The target is RelE2, a toxin from Caulobacterales bacteria. The site considered here spans several of its strands, nearby loops and one helix residue, and the binder is a nanobody.

Target sequence: MAQVVWTWRALADLTAIRDYIGQFSPLAAQRMALRLKTAADSLAEYPERGRLATATLRELVVVPPYVIRYYVADGLVHIVRIRHAARL

Starting nanobody: EVQVVESGGGLVQPGGSLRLSCAASGFTSSSWSFSMAWYRQAPGNQHERVAIIYANGTISYPDSVKGRFTISRDNAKNTGYLQMNSLKSEDTAVYYCARTVLSDDVDELEMYWGQGTQVTVSS

Co-folded model of the target and the binder:
């Protein structure tokens, strides 16, 4: 089982997403943040299930419209970015 | 552009110690530090990572150097270090510092290397 660690950049992305959605619905923002965090943290058990998105990063696409970009090394899953799919 | 300069190599006897330094410059506001690593390469061999420290402070060593090498950093000076103790002849190599950054515009990890510093362990 790998250990999931969040980069400061990915935490900032999550915060920005929550703040953006929260302007319209605080409840929807809380639910989306939880879905994104839960999906990313689930990579501890099967870290290679995301497809390769770049030469070094994998992505998990199970929380539309967002994509979770991550890197696996040293028994760690590094959550490095959360991006809106339309903005890729 | 990120530039990396290693220093501190030299000749030491078996059992001796050396401290390598890794100075870096050229970070931009759109590049985010991800990790710093030390690699070594002896003649005829592929490079081997001997230490890594991630931006969140997590550290990893291979078994070949665990307990003998210690990676650290001084973020204020933008400098990293490798303390090498109990050196053995098999530690003889050119040591390279690698800085890995995340580019905001491209979701890609980019690695930057210096020219290396020679470490020779010999009686």
């Amino acid at each position: 089982m790998a250990q999931v660690v969040w980069t400061w950049r990915a935490l900032a992305d999550l915060t920005a997403i929550r703040d953006y959605i929260g302007q319209f619905s605080p409840l929807a923002a809380q639910r989306m943040a939880l879905r994104l965090k839960t999906a990313a943290d689930s990579l501890a058990e099967y870290p290679e299930r995301g497809r390769l998105a770049t030469a070094t990063l994998r992505e998990l696409v199970v929380v539309p419209p967002y994509v979770i970009r991550y890197y696996v090394a040293d028994g760690l899953v590094h959550i490095v970015r959360i991006r809106h799919a339309a903005r890729l | 552009e990120v530039q990396v300069v290693e220093s501190g190599g030299g000749l030491v006897q078996p059992g001796g110690s050396l401290r390598l330094s890794c100075a870096a410059s050229g970070f931009t506001s759109s590049s985010w530090s991800f990790s710093m690593a030390w690699y070594r390469q002896a003649p005829g061999n592929q490079h081997e990572r001997v230490a890594i420290i991630y931006a969140n402070g997590t550290i990893s060593y291979p078994d070949s150097v665990k307990g003998r090498f210690t990676i650290s950093r001084d973020n204020a000076k933008n400098t990293g270090y490798l303390q090498m103790n109990s050196l053995k002849s098999e530690d003889t190599a050119v040591y390279y510092c690698a800085r890995t950054v995340l580019s905001d515009d491209v979701d890609e990890l980019e690695m930057y290397w210096g020219q290396g510093t020679q470490v020779t362990v010999s009686s």

Residues are numbered sequentially along each chain, not by an antibody scheme. At the start, the nanobody's CDR1 and CDR2 loops face a patch that includes the target's Thr7, Tyr71, Asp74, Leu76 and His78. CDR3 reaches the target's Thr54 to Leu57 loop and its arginines 9, 69, 81 and 83. All structures and binding outcomes here are computed predictions, not measurements. Each step mutates the parent sequence, meaning the best design so far.

## Step 1: positions 34 and 54

Threonine in place of Phe34 in CDR1, with phenylalanine in place of Tyr54 in CDR2, is expected to hurt. In the parent sequence, Phe34 lies against the target's Thr7, Tyr71, His78 and Val80, and Tyr54 hydrogen-bonds to its Asp74. The variant cannot be placed reliably, so neither mutation can be singled out.

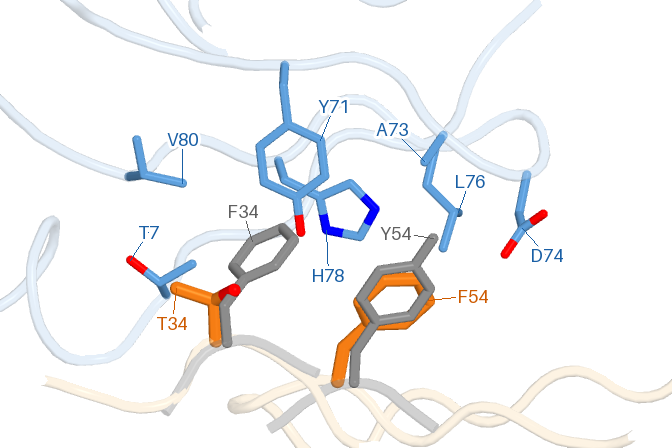
Thr34 and Phe54 (orange) replace the old side chains (gray) near target Tyr71, Asp74 and His78 (blue). Each close-up shows one of several predicted models, with close polar atoms joined by dashes; a bond that most other predictions lack is treated as absent in the text.

## Step 2: position 55

Tyrosine in place of Ala55 in CDR2 is expected to help, and it joins the parent sequence. The alanine makes no lasting contact, whereas tyrosine rests against the target's Thr7 and His78 and hydrogen-bonds to the histidine. That added reach probably outweighs the contacts Phe34 loses with target Thr7 and Val80.

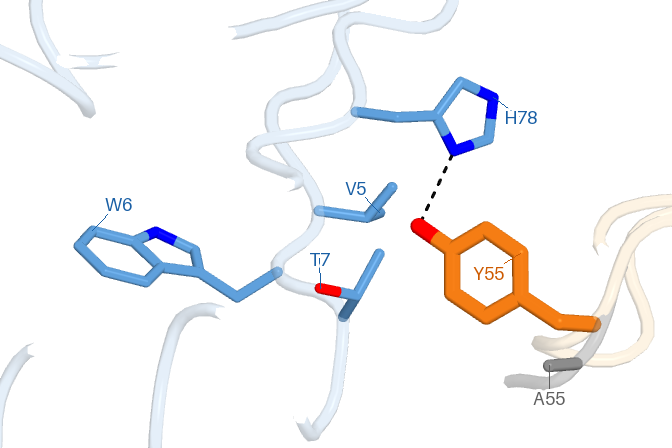
Tyrosine in place of Ala55, near target Thr7 and His78.

## Step 3: positions 52 and 104

Combining arginine in place of Ile52 in CDR2 with glutamine in place of Asp104 in CDR3 is expected to hurt. Arg52 gains a salt bridge to target Asp74. Neutral Gln104 trades a salt bridge with target Arg9 for a hydrogen bond and loses a backbone bond to target Arg83.

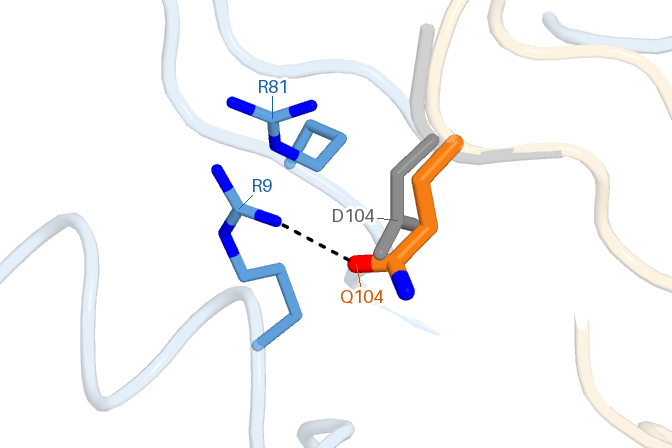
Glutamine in place of Asp104, near target Arg9 and Arg81.

## Step 4: position 52

Alone, arginine in place of Ile52 is expected to make little difference and is not kept. It turns a glancing contact with target Asp74 into a salt bridge, perhaps redundant because the nanobody's framework Arg49 already pairs with that charge. This points to glutamine as the likelier cost in step 3.

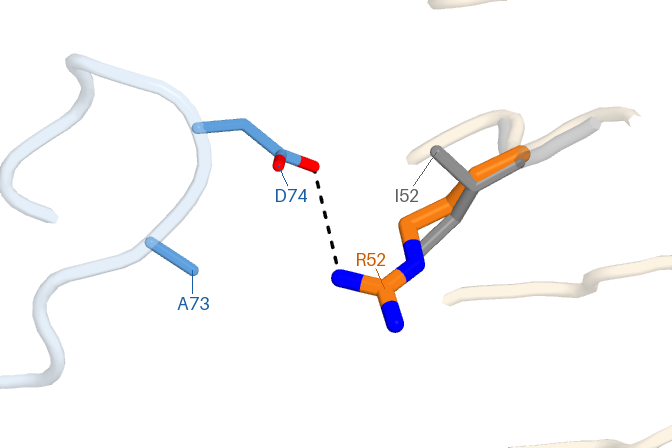
Arginine in place of Ile52, near target Ala73 and Asp74.

## Step 5: positions 34 and 56

Tyrosine in place of Phe34, together with phenylalanine in place of Asn56 in CDR2, is expected to hurt badly. Phe34 sits against the target's Tyr71 and His78, while Asn56 only grazes its Val5. Both replacements are larger and might crowd the interface, but there is no dependable model of the complex to confirm this.

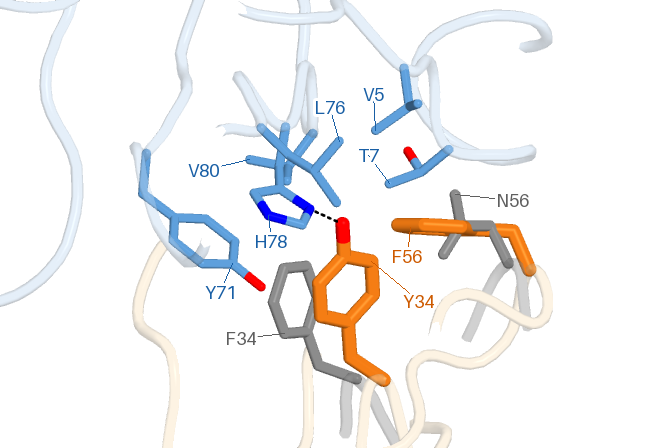
Tyr34 and Phe56 replace Phe34 and Asn56, near target Val5, Tyr71 and His78.

## Step 6: positions 33 and 58

Aspartate in place of Ser33 in CDR1 and tyrosine in place of Thr58 in CDR2 are together expected to help, and both are carried forward. Position 33 has no stable target contact before or after, and position 58 touches target Leu76 either way. A ring may cover the leucine better, and negative charge may suit an arginine-rich site, but the effects cannot be separated.

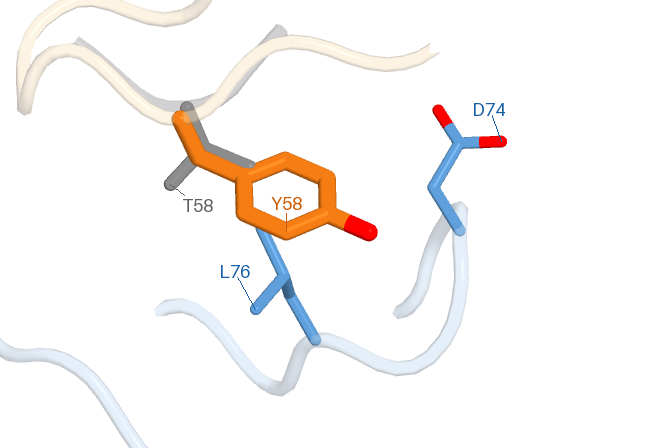
Tyrosine in place of Thr58, near target Asp74 and Leu76.

## Step 7: positions 55 and 108

Phenylalanine in place of Tyr55, with aspartate in place of Glu108 in CDR3, is expected to hurt severely. Phe55 lacks the hydroxyl and loses target His78, while Phe34 comes away from target Tyr71 and His78. The shorter Asp108 still hydrogen-bonds to the target's Thr54 and Thr56 but misses the backbone of its Ala55 and Thr56. Either mutation could be responsible.

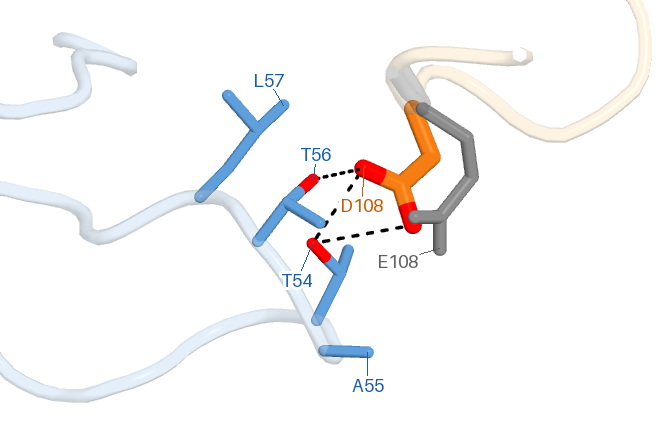
Aspartate in place of Glu108, beside target Thr54 to Leu57.

## Step 8: position 54

By itself, phenylalanine in place of Tyr54 is expected to hurt. The ring still lies against the target's Asp74, Leu76 and His78, but the hydrogen bond to Asp74 disappears. Since only a hydroxyl is removed, that bond is the likely explanation.

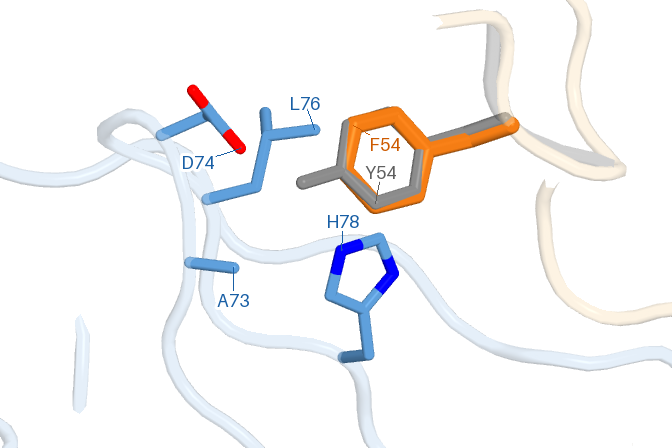
Phenylalanine in place of Tyr54, near target Asp74, Leu76 and His78.

## Step 9: positions 55 and 58

Putting asparagine in place of Tyr55 and alanine in place of Tyr58 is expected to hurt. Asn55 gives up the target's Thr7 and His78 and merely brushes its Trp8, while Ala58 hardly reaches its Leu76. Removing both rings probably leaves too little surface covered.

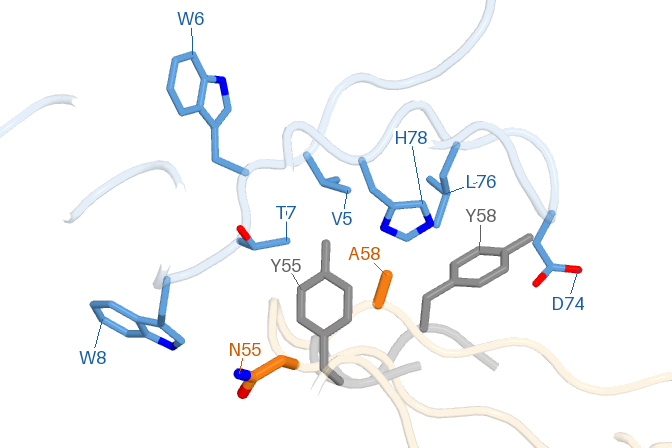
Asn55 and Ala58 replace the tyrosines, near target Thr7, Trp8, Leu76 and His78.

## Step 10: position 34

Little change is expected from leucine in place of Phe34, so phenylalanine stays. Leucine keeps the contact with target Tyr71 but not with His78, suggesting that a smaller hydrophobic side chain can serve here.

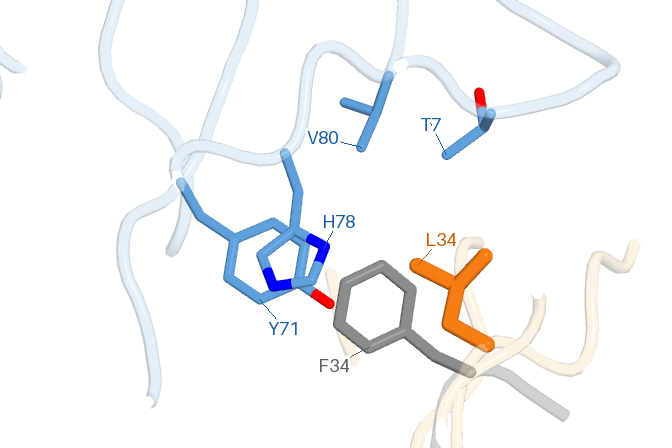
Leucine in place of Phe34, near target Tyr71 and His78.

## Step 11: position 54

Glutamate in place of Tyr54 is expected to hurt greatly. It removes the ring that covers target Leu76 and His78 and could bring a negative charge beside target Asp74. Repulsion is plausible, although the variant's position on the target is too uncertain to show it.

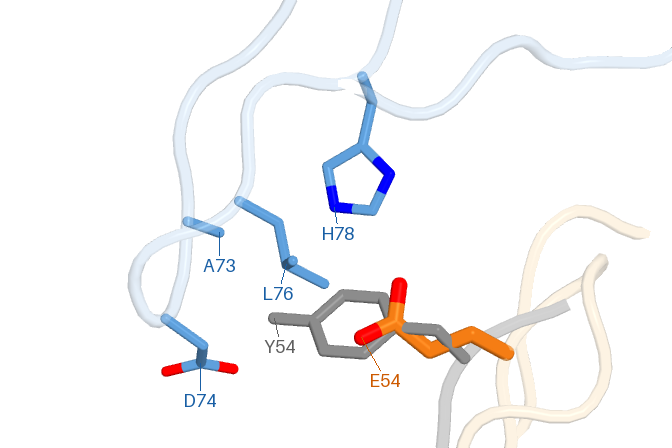
Glutamate in place of Tyr54, near target Asp74, Leu76 and His78.

## Step 12: position 103

Aspartate in place of Ser103 in CDR3 is expected to help, and it enters the parent sequence. Neither residue holds a contact with the target, but the nanobody's Asp105 gains a backbone hydrogen bond to target Arg83. The benefit may be indirect, through loop shape or longer-range attraction to the arginines.

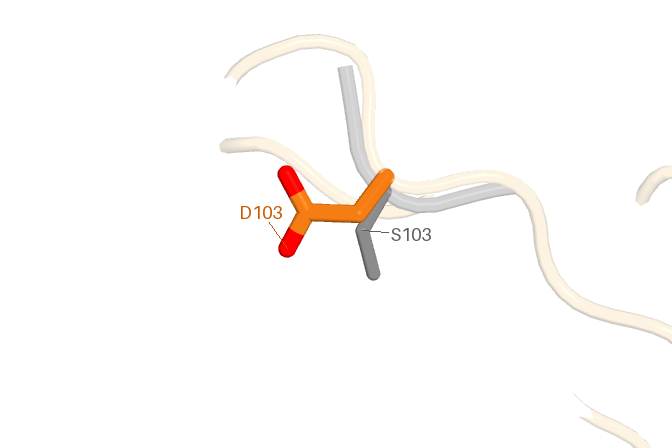
Aspartate in place of Ser103, with no target residue close enough to draw.

## Step 13: positions 55 and 104

With glutamate in place of Tyr55 and glycine in place of Asp104, binding is expected to stay about the same, and neither is kept. Glu55 loses the target's His78 but retains its Thr7 and hydrogen-bonds to its Trp8 backbone. Gly104 loses the target's Arg9 and Arg83 while keeping a backbone bond to its Arg81. The Arg9 salt bridge thus seems dispensable, at least in this combination.

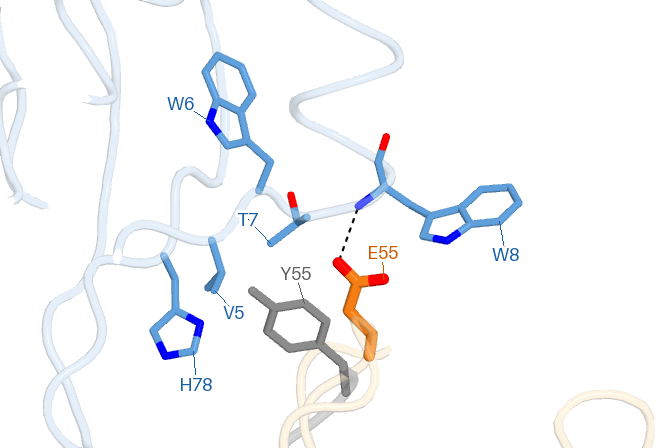
Glutamate in place of Tyr55, near target Thr7, Trp8 and His78.

## Step 14: position 54

Threonine in place of Tyr54 is expected to hurt. The contacts with the target's Asp74, Leu76 and His78 all lapse. Threonine has a hydroxyl too, but is probably too short to deliver it to the aspartate.

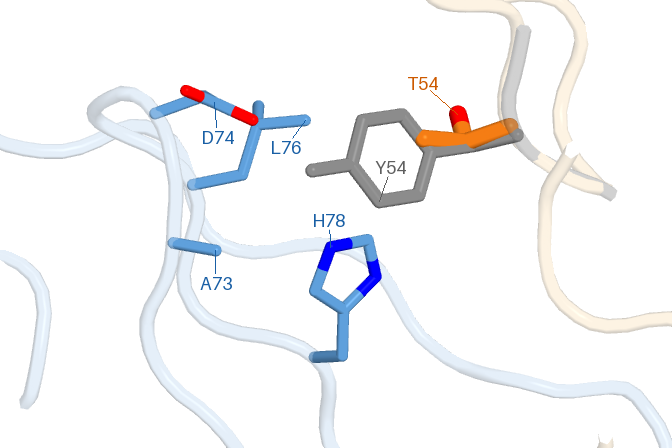
Threonine in place of Tyr54, near target Asp74, Leu76 and His78.

## Step 15: positions 107 and 108

In CDR3, tryptophan in place of Asp107 plus asparagine in place of Glu108 is expected to hurt sharply. Trp107 lies against the target's Arg69, Arg81 and Arg83 but cannot form aspartate's salt bridges with them. Asn108, like Asp108 earlier, misses the backbone of target Ala55 and Thr56. Lost charge and lost reach may both contribute.

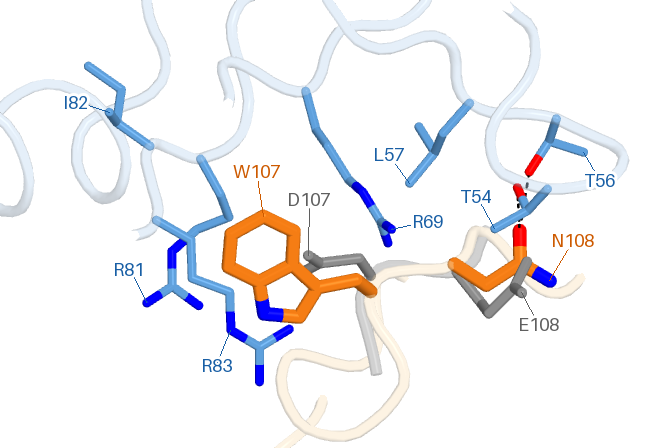
Trp107 and Asn108 replace Asp107 and Glu108, near target Thr54, Thr56, Arg69, Arg81 and Arg83.

## Step 16: position 32

Serine in place of Trp32 in CDR1 is expected to hurt. The large indole leans on target Thr7, whereas serine finds no steady partner. CDR3 also loses Asp105's bond to target Arg83 and Asp107's contact with target Leu57, so tryptophan may help seat the whole nanobody.

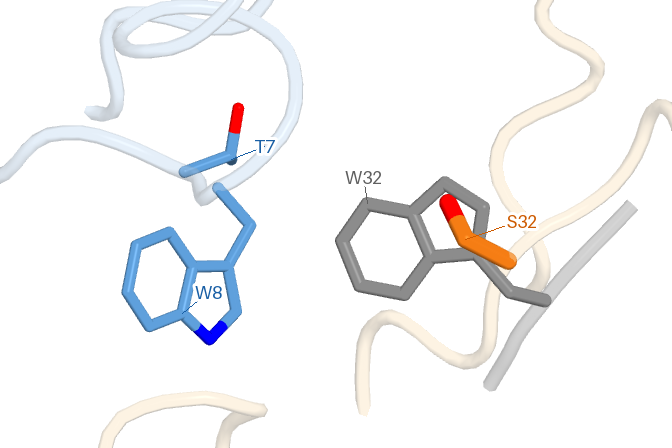
Serine in place of Trp32, near target Thr7 and Trp8.

## The resulting design

The best design is the parent sequence from step 12, predicted to bind far better than the start. It carries aspartate in place of Ser33 and Ser103, and tyrosine in place of Ala55 and Thr58.

Final sequence: EVQVVESGGGLVQPGGSLRLSCAASGFTSSSWDFSMAWYRQAPGNQHERVAIIYYNGYISYPDSVKGRFTISRDNAKNTGYLQMNSLKSEDTAVYYCARTVLDDDVDELEMYWGQGTQVTVSS

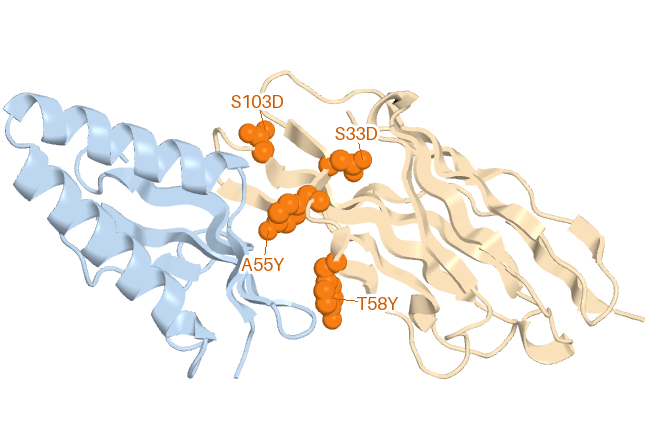
The final complex, with the target pale blue, the nanobody pale orange and the mutated side chains as orange spheres.

## What RelE2 wants from a binder

Against the target's Thr7, Tyr71, Leu76 and His78, the predictions favor large, mostly aromatic side chains: tryptophan at nanobody position 32, phenylalanine or leucine at 34, and tyrosine at 54 and 55. Tyr54 has the clearest support, apparently supplying both a ring and a hydroxyl for target Asp74. Tyr58 and Asp33 are favored as a pair.

In CDR3, the predictions favor acidic residues: Asp107 among the target's arginines, Glu108 reaching the backbone of its Ala55 and Thr56, and Asp103 just outside the contact surface. The nanobody's Leu109 and Arg49 also hold contacts, though neither is varied.

The predictions argue against phenylalanine, threonine or glutamate at 54 and serine at 32. From paired mutations only, they also discourage removing the charge at 107, shortening 108, and enlarging 34 and 56 together. An extra salt bridge, as at 52, need not improve predicted binding.